Biochemist: The target is a carboxypeptidase regulatory-like domain-containing protein from Pirellulaceae: MRYYSIVALLGLVALTGCGADTKSGEVKVQGTVSIDGQPVPTGSISFVAVDKSTPTGGGVIKEGNFTGYTMQGEKKVLIVGNKIVGQVKLYDTPDSGMRDKYESIVPPVYNAVQLTPLTVTIDGPRDDLSFELDSKAK

The starting design is an 84-residue minibinder: EPYYPIFIDAKDKNGKPIRPILINTDKERSEKELEEIIKKEIEKLRKKGVKDALVFNPGYLVPVPIEKVKKIIFKGGKLKIEYQ

A model of the two together, with the target as the first chain:
Amino acid sequence: MRYYSIVALLGLVALTGCGADTKSGEVKVQGTVSIDGQPVPTGSISFVAVDKSTPTGGGVIKEGNFTGYTMQGEKKVLIVGNKIVGQVKLYDTPDSGMRDKYESIVPPVYNAVQLTPLTVTIDGPRDDLSFELDSKAK
Amino acid sequence: EPYYPIFIDAKDKNGKPIRPILINTDKERSEKELEEIIKKEIEKLRKKGVKDALVFNPGYLVPVPIEKVKKIIFKGGKLKIEYQ
């Protein structure tokens, strides 16, 4: 995000709005999440500050890929991972529409700040993150 | 107790993904506070013409057909939707 040296117009009355980082230094992060070598179909990834100095960031996982936003710093990483296992009715009537039914596919250890083995340091935008989960993790 | 962020994922009225809404990122909140925040965010999406959302919590995922929602309840760590 320091890619555009628009600061050269600096002293202008309307200098605001020239950077994508006007929201307190949040950076874009991208990568993959797999469990036992298989992409997590649907889920979320969270980046929780180890020192609790910044709000939690994150994004959603789709077909093993995520795009998210987070403050810089050292993070514990939480993963929620789900798969579609069927359909269920919205109402208890014959004419009801349907919705997808989801089940969790990641062990609870990845959902808890105190237990997650996943960490990462975010020191700028990233597009190369990779998290490989173990379905037997405790 | 553990601090659990909640994500609301959706597509705009044209089917284009929007940046997911992230809740419960700066402090632990009561379930009643979370319920009210989720209701408010869902109403914002409705006003923008969004038709469906997915709500992510650790351990589960809840589809929300926005136009069919009668009541939103957050209790026992779970989001429950009562439909039209």

How does it sit?

Structural biologist: Its strands lie across the target's sheet. Binder Phe7, Leu22 and Phe56 cover a glycine-rich patch around target Gly43 and Gly57 to Val60. Binder Leu61 and Pro63 meet target Tyr102, while binder Tyr83 reaches the target loop carrying Leu90 and Tyr91. All structures and binding outcomes here are predictions, with no experiment behind them.

Biochemist: What does the first round's mutation, D9G, do?

Structural biologist: Computed binding goes down sharply. Binder Asp9, in the first strand, rests against target Val60 and forms a salt bridge with Lys62. The variant cannot be placed reliably, perhaps because glycine removes the charge and loosens the strand.

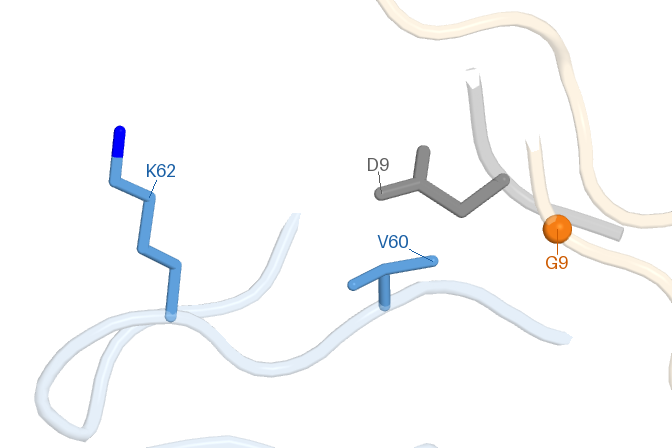
D9G beside target Val60 and Lys62, with the old side chain gray, the new one orange and target residues blue. Only one of the repeated predictions is pictured each time, with dashes for its possible hydrogen bonds; a bond that most other predictions lack is treated as absent in the text.

Biochemist: And Y83P, in the sixth strand?

Structural biologist: It is predicted to be harmless, but brings no gain and is not kept. Proline still touches target Tyr91 but gives up Leu90 and a hydrogen bond to Arg99. Binder Ile81 now meets target Leu90 and Tyr91, which may compensate.

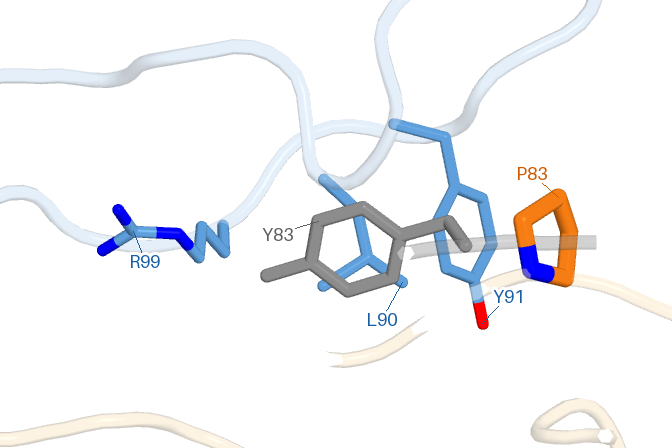
Y83P with target Leu90, Tyr91 and Arg99.

Biochemist: What about P20W with F56Q?

Structural biologist: That pair is far inferior by the score, with no dependable pose. Both original residues touch target Val60, and binder Phe56 also covers target Thr42 and Gly43. Tryptophan may crowd the loop, or glutamine may cover the flat patch poorly; the effects cannot be separated.

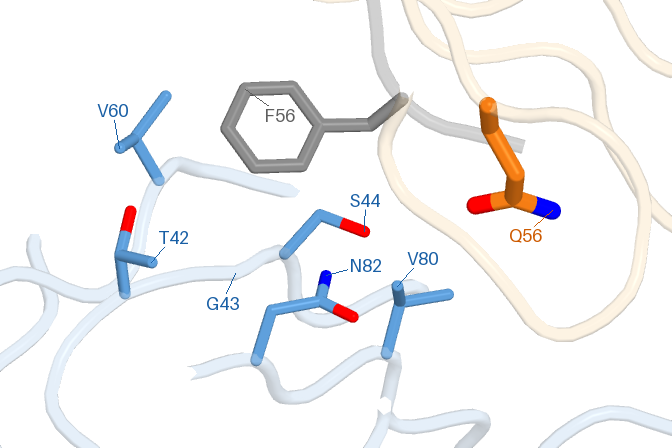
F56Q with target Thr42, Gly43, Ser44, Val60, Val80 and Asn82.

Biochemist: How does P5T fare?

Structural biologist: Computed binding holds steady, so the starting design stays. In the binder's opening loop, proline only grazes target Ser46, whereas threonine hydrogen-bonds to it. Binder Tyr3 gains contacts too, but binder Pro58 loses its packing against target Val80 and Asn111, possibly cancelling the benefit.

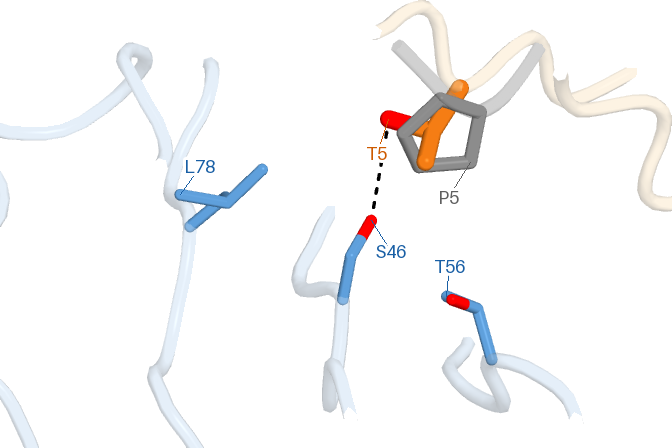
P5T with target Ser46, Thr56 and Leu78.

Biochemist: And P2Q with L22E?

Structural biologist: They are predicted to be harmful, though with some doubt. Binder Gln2 gains contact with target Val113, but Glu22, in the binder's second strand, hardly reaches target Gly57, which leucine covers. A carboxylate probably suits that uncharged surface poorly.

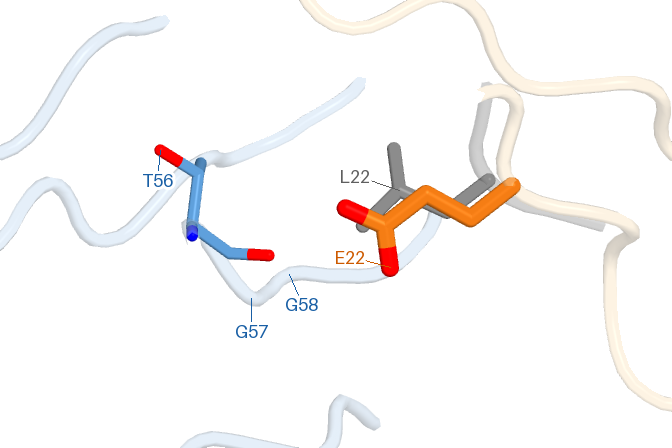
L22E with target Thr56, Gly57 and Gly58.

Biochemist: What does P2L do alone?

Structural biologist: It is about level by the score and is not kept. Proline brushes target Gln114, while leucine finds no lasting partner and the pose shifts. This position seems to contribute little.

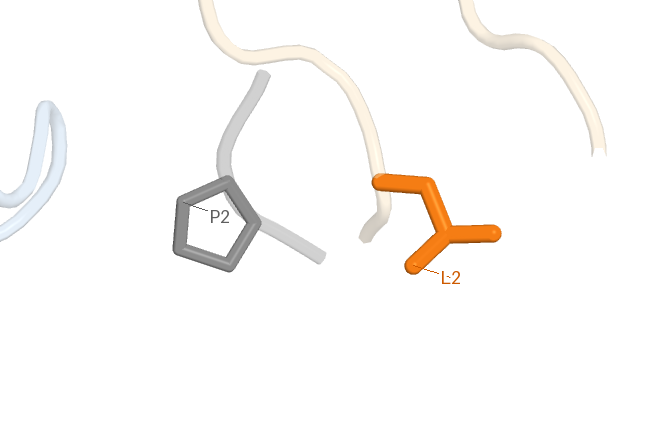
P2L, with the old binder laid onto the new pose and no target residue near enough to draw.

Biochemist: What about P65D, in the fourth strand?

Structural biologist: Computed binding goes up, making this the best design so far. Proline merely skims target Leu90; aspartate hydrogen-bonds to target Tyr91 and forms a salt bridge with Arg99. Binder Asp52 also pairs with that arginine, while binder Leu54 and Lys68 settle against target Tyr102 and Tyr91, respectively. A well-placed negative charge appears to draw this whole edge together.

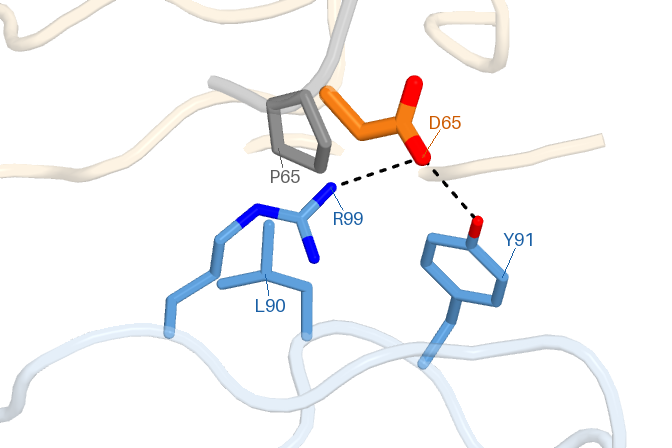
P65D with target Leu90, Tyr91 and Arg99.

Biochemist: On that background, what do F7D and D65A do?

Structural biologist: They are predicted to be very harmful, and no reliable pose emerges. The binder loses the first-strand ring lying over target Ser44, Gly58 and Gly59, along with the carboxylate that engages target Tyr91 and Arg99. Either loss could matter.

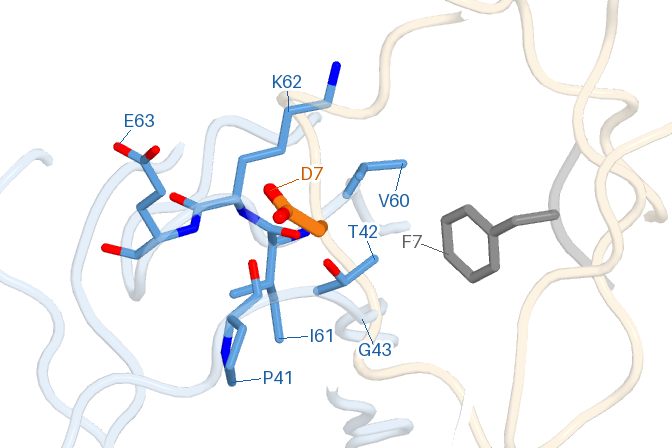
F7D laid onto the earlier design's pose, near target Thr42, Gly43, Val60 and Lys62.

Biochemist: And I18L with L61A?

Structural biologist: This version is superior by the score, and both mutations carry forward. Binder loop position 18 has no stable target contact either way. Binder Ala61 keeps leucine's partners, target Asn82 and Tyr102, and adds a hydrogen bond from its backbone to Asn82. A smaller side chain may let the fourth strand approach, though neither mutation is tested alone.

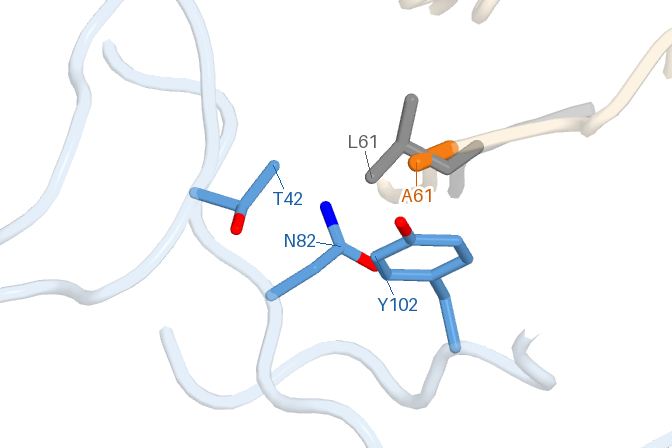
L61A with target Thr42, Asn82 and Tyr102.

Biochemist: What happens with the loop mutations A10S and R19S?

Structural biologist: Together they are predicted to be helpful, and they join the best design so far. Binder Arg19 gives up a salt bridge with target Glu26 and contact with Tyr69. Neither serine holds onto the target, nor does the original Ala10, so the contacts don't explain the gain.

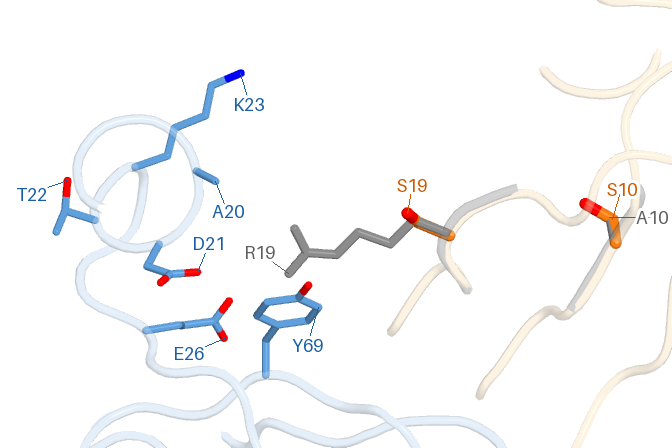
R19S and A10S with target Ala20 to Lys23, Glu26 and Tyr69.

Biochemist: How about F7P?

Structural biologist: Computed binding goes down steeply, leaving no trustworthy pose. Binder Phe7 lies across target Ser44, Ser46, Gly58 and Gly59, small residues that leave room for a flat ring. Proline cannot cover that area and lacks the backbone NH used in strand pairing, so both packing and fold may suffer.

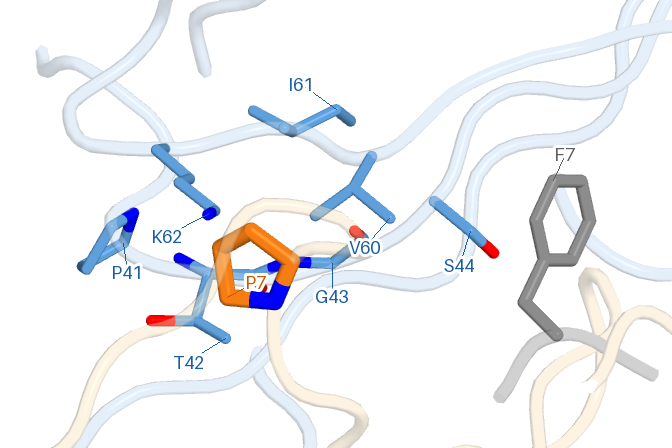
F7P laid onto the earlier design's pose, near target Pro41 to Ser44 and Val60 to Lys62.

Biochemist: And P58L?

Structural biologist: It is predicted to be harmless, but is not adopted. Both side chains sit in a loop at the fringe of target Asn111. The backbone of binder Gly59 gains a hydrogen bond to target Asn82, without evident benefit.

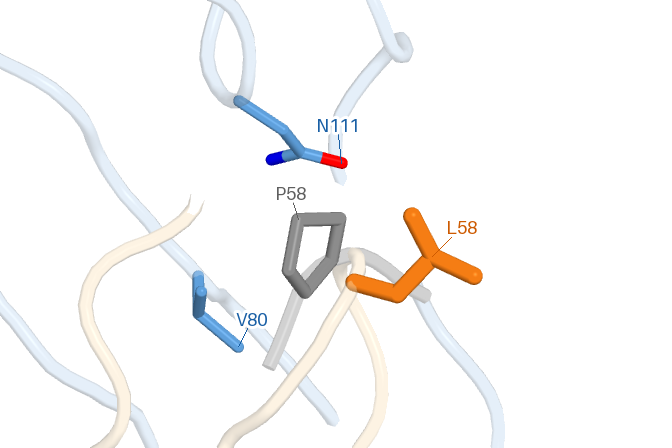
P58L with target Val80 and Asn111.

Biochemist: What do G59Y and Y60K do?

Structural biologist: Computed binding is essentially unchanged, and neither is kept. Binder Tyr59 leans on target Asn111 and bonds through its backbone to Asn82, both of which glycine only brushes. Binder position 60 stays peripheral as either tyrosine or lysine.

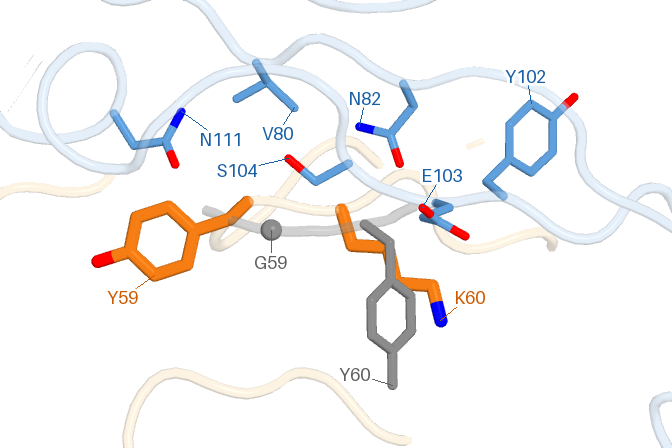
G59Y and Y60K with target Val80, Asn82, Tyr102, Ser104 and Asn111.

Biochemist: And P58Y with A61T?

Structural biologist: The result is inferior by the score. Binder Tyr58, like proline, scarcely meets target Asn111. Binder Thr61 still touches target Tyr102, with a side-chain hydrogen bond to Asn82 replacing alanine's backbone one. A polar, branched residue may fit less well here, but the tyrosine could also be responsible.

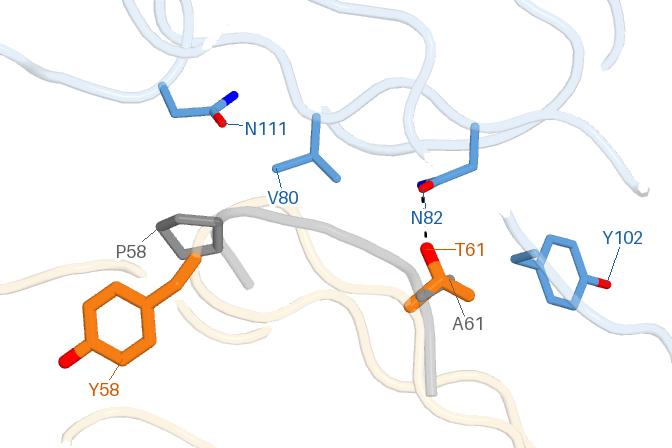
A61T and P58Y with target Val80, Asn82, Tyr102 and Asn111.

Biochemist: What about Y60Q, in the fourth strand?

Structural biologist: Computed binding goes up, and the mutation is kept. Tyrosine lightly touches target Asn82 and Ser104; glutamine is equally marginal, near Val80 and Asn82. Binder Pro58 regains packing against target Asn111, while binder Ala61 loses its backbone hydrogen bond. That trade offers no clear explanation.

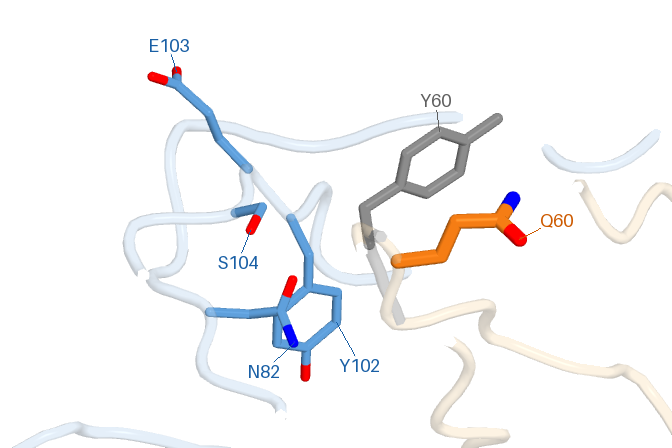
Y60Q with target Asn82, Tyr102, Glu103 and Ser104.

Biochemist: How do E1M and A61S fare?

Structural biologist: They are predicted to be strongly harmful. Binder Met1 loses glutamate's faint contact with target Gln114. Binder Ser61 keeps alanine's partners and hydrogen-bonds to target Asn82. As with threonine, taking a hydroxyl out of water may cost more than the bond repays, but serine's effect is not isolated, and the contacts don't account for so large a drop.

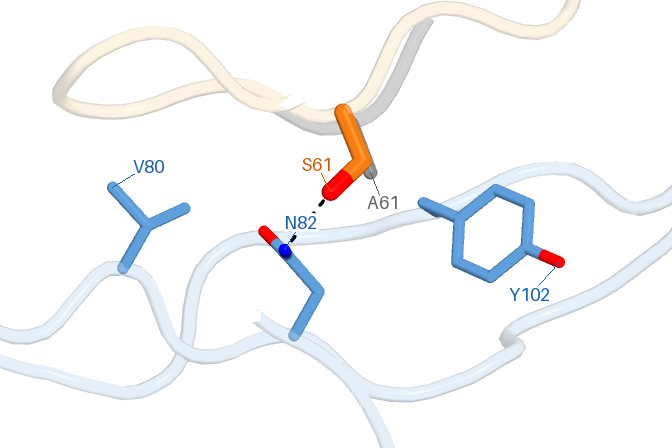
A61S with target Val80, Asn82 and Tyr102.

Biochemist: And Y3Q with N57Y?

Structural biologist: Computed binding goes down. Binder Gln3 lacks tyrosine's hydrogen bond to target Thr56, and binder Thr25 loses its packing and backbone pairing with the same residue. Binder Asp26 moves in on target Pro55 and Thr56, apparently without making up the difference. Binder position 57 only skims target Val80 either way, so the rearrangement around Thr56 is a plausible but unproven cause.

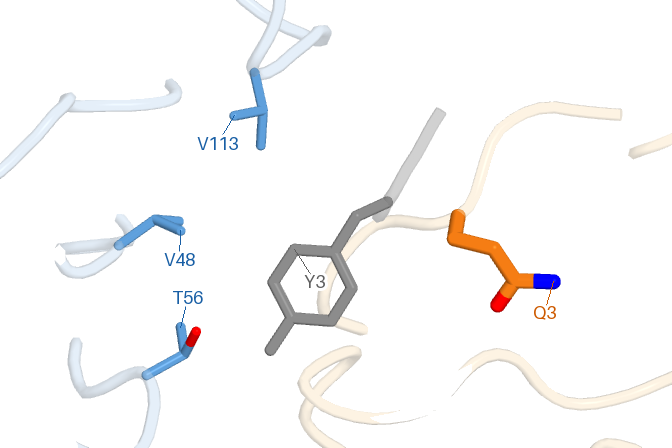
Y3Q with target Val48, Thr56 and Val113.

Biochemist: Which design is best overall?

Structural biologist: The one combining A10S, I18L, R19S, Y60Q, L61A and P65D. It is far superior to the start by the score, with a confidently predicted interface: EPYYPIFIDSKDKNGKPLSPILINTDKERSEKELEEIIKKEIEKLRKKGVKDALVFNPGQAVPVDIEKVKKIIFKGGKLKIEYQ

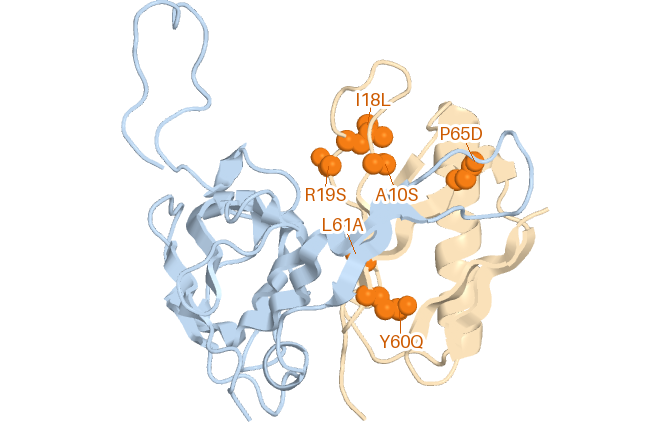
The final complex, with the target pale blue, the binder pale orange and side chains that differ from the start as orange spheres.

Biochemist: So what does this target want from a binder?

Structural biologist: The predictions favor broad nonpolar cover for its glycine-rich patch, supplied by binder Phe7 and Phe56 and flanked by Pro20 and Leu22. They also favor acids facing its basic residues: binder Asp9 at target Lys62, and binder Asp52 and Asp65 at target Arg99, with Asp65 also bonding to target Tyr91. Binder Tyr3 and Thr25 seem worth keeping against target Thr56.

Near target Asn82, glutamine is preferred to tyrosine at binder position 60, and small, nonpolar alanine looks best at 61, although that evidence comes from paired mutations. The models argue against proline at binder position 7 and glycine at 9, and more tentatively against polar residues over the glycine patch or a hydroxyl at 61. Extra bulk at 2, 58 or 59 brings no predicted gain, and an added hydrogen bond does not by itself mean better computed binding.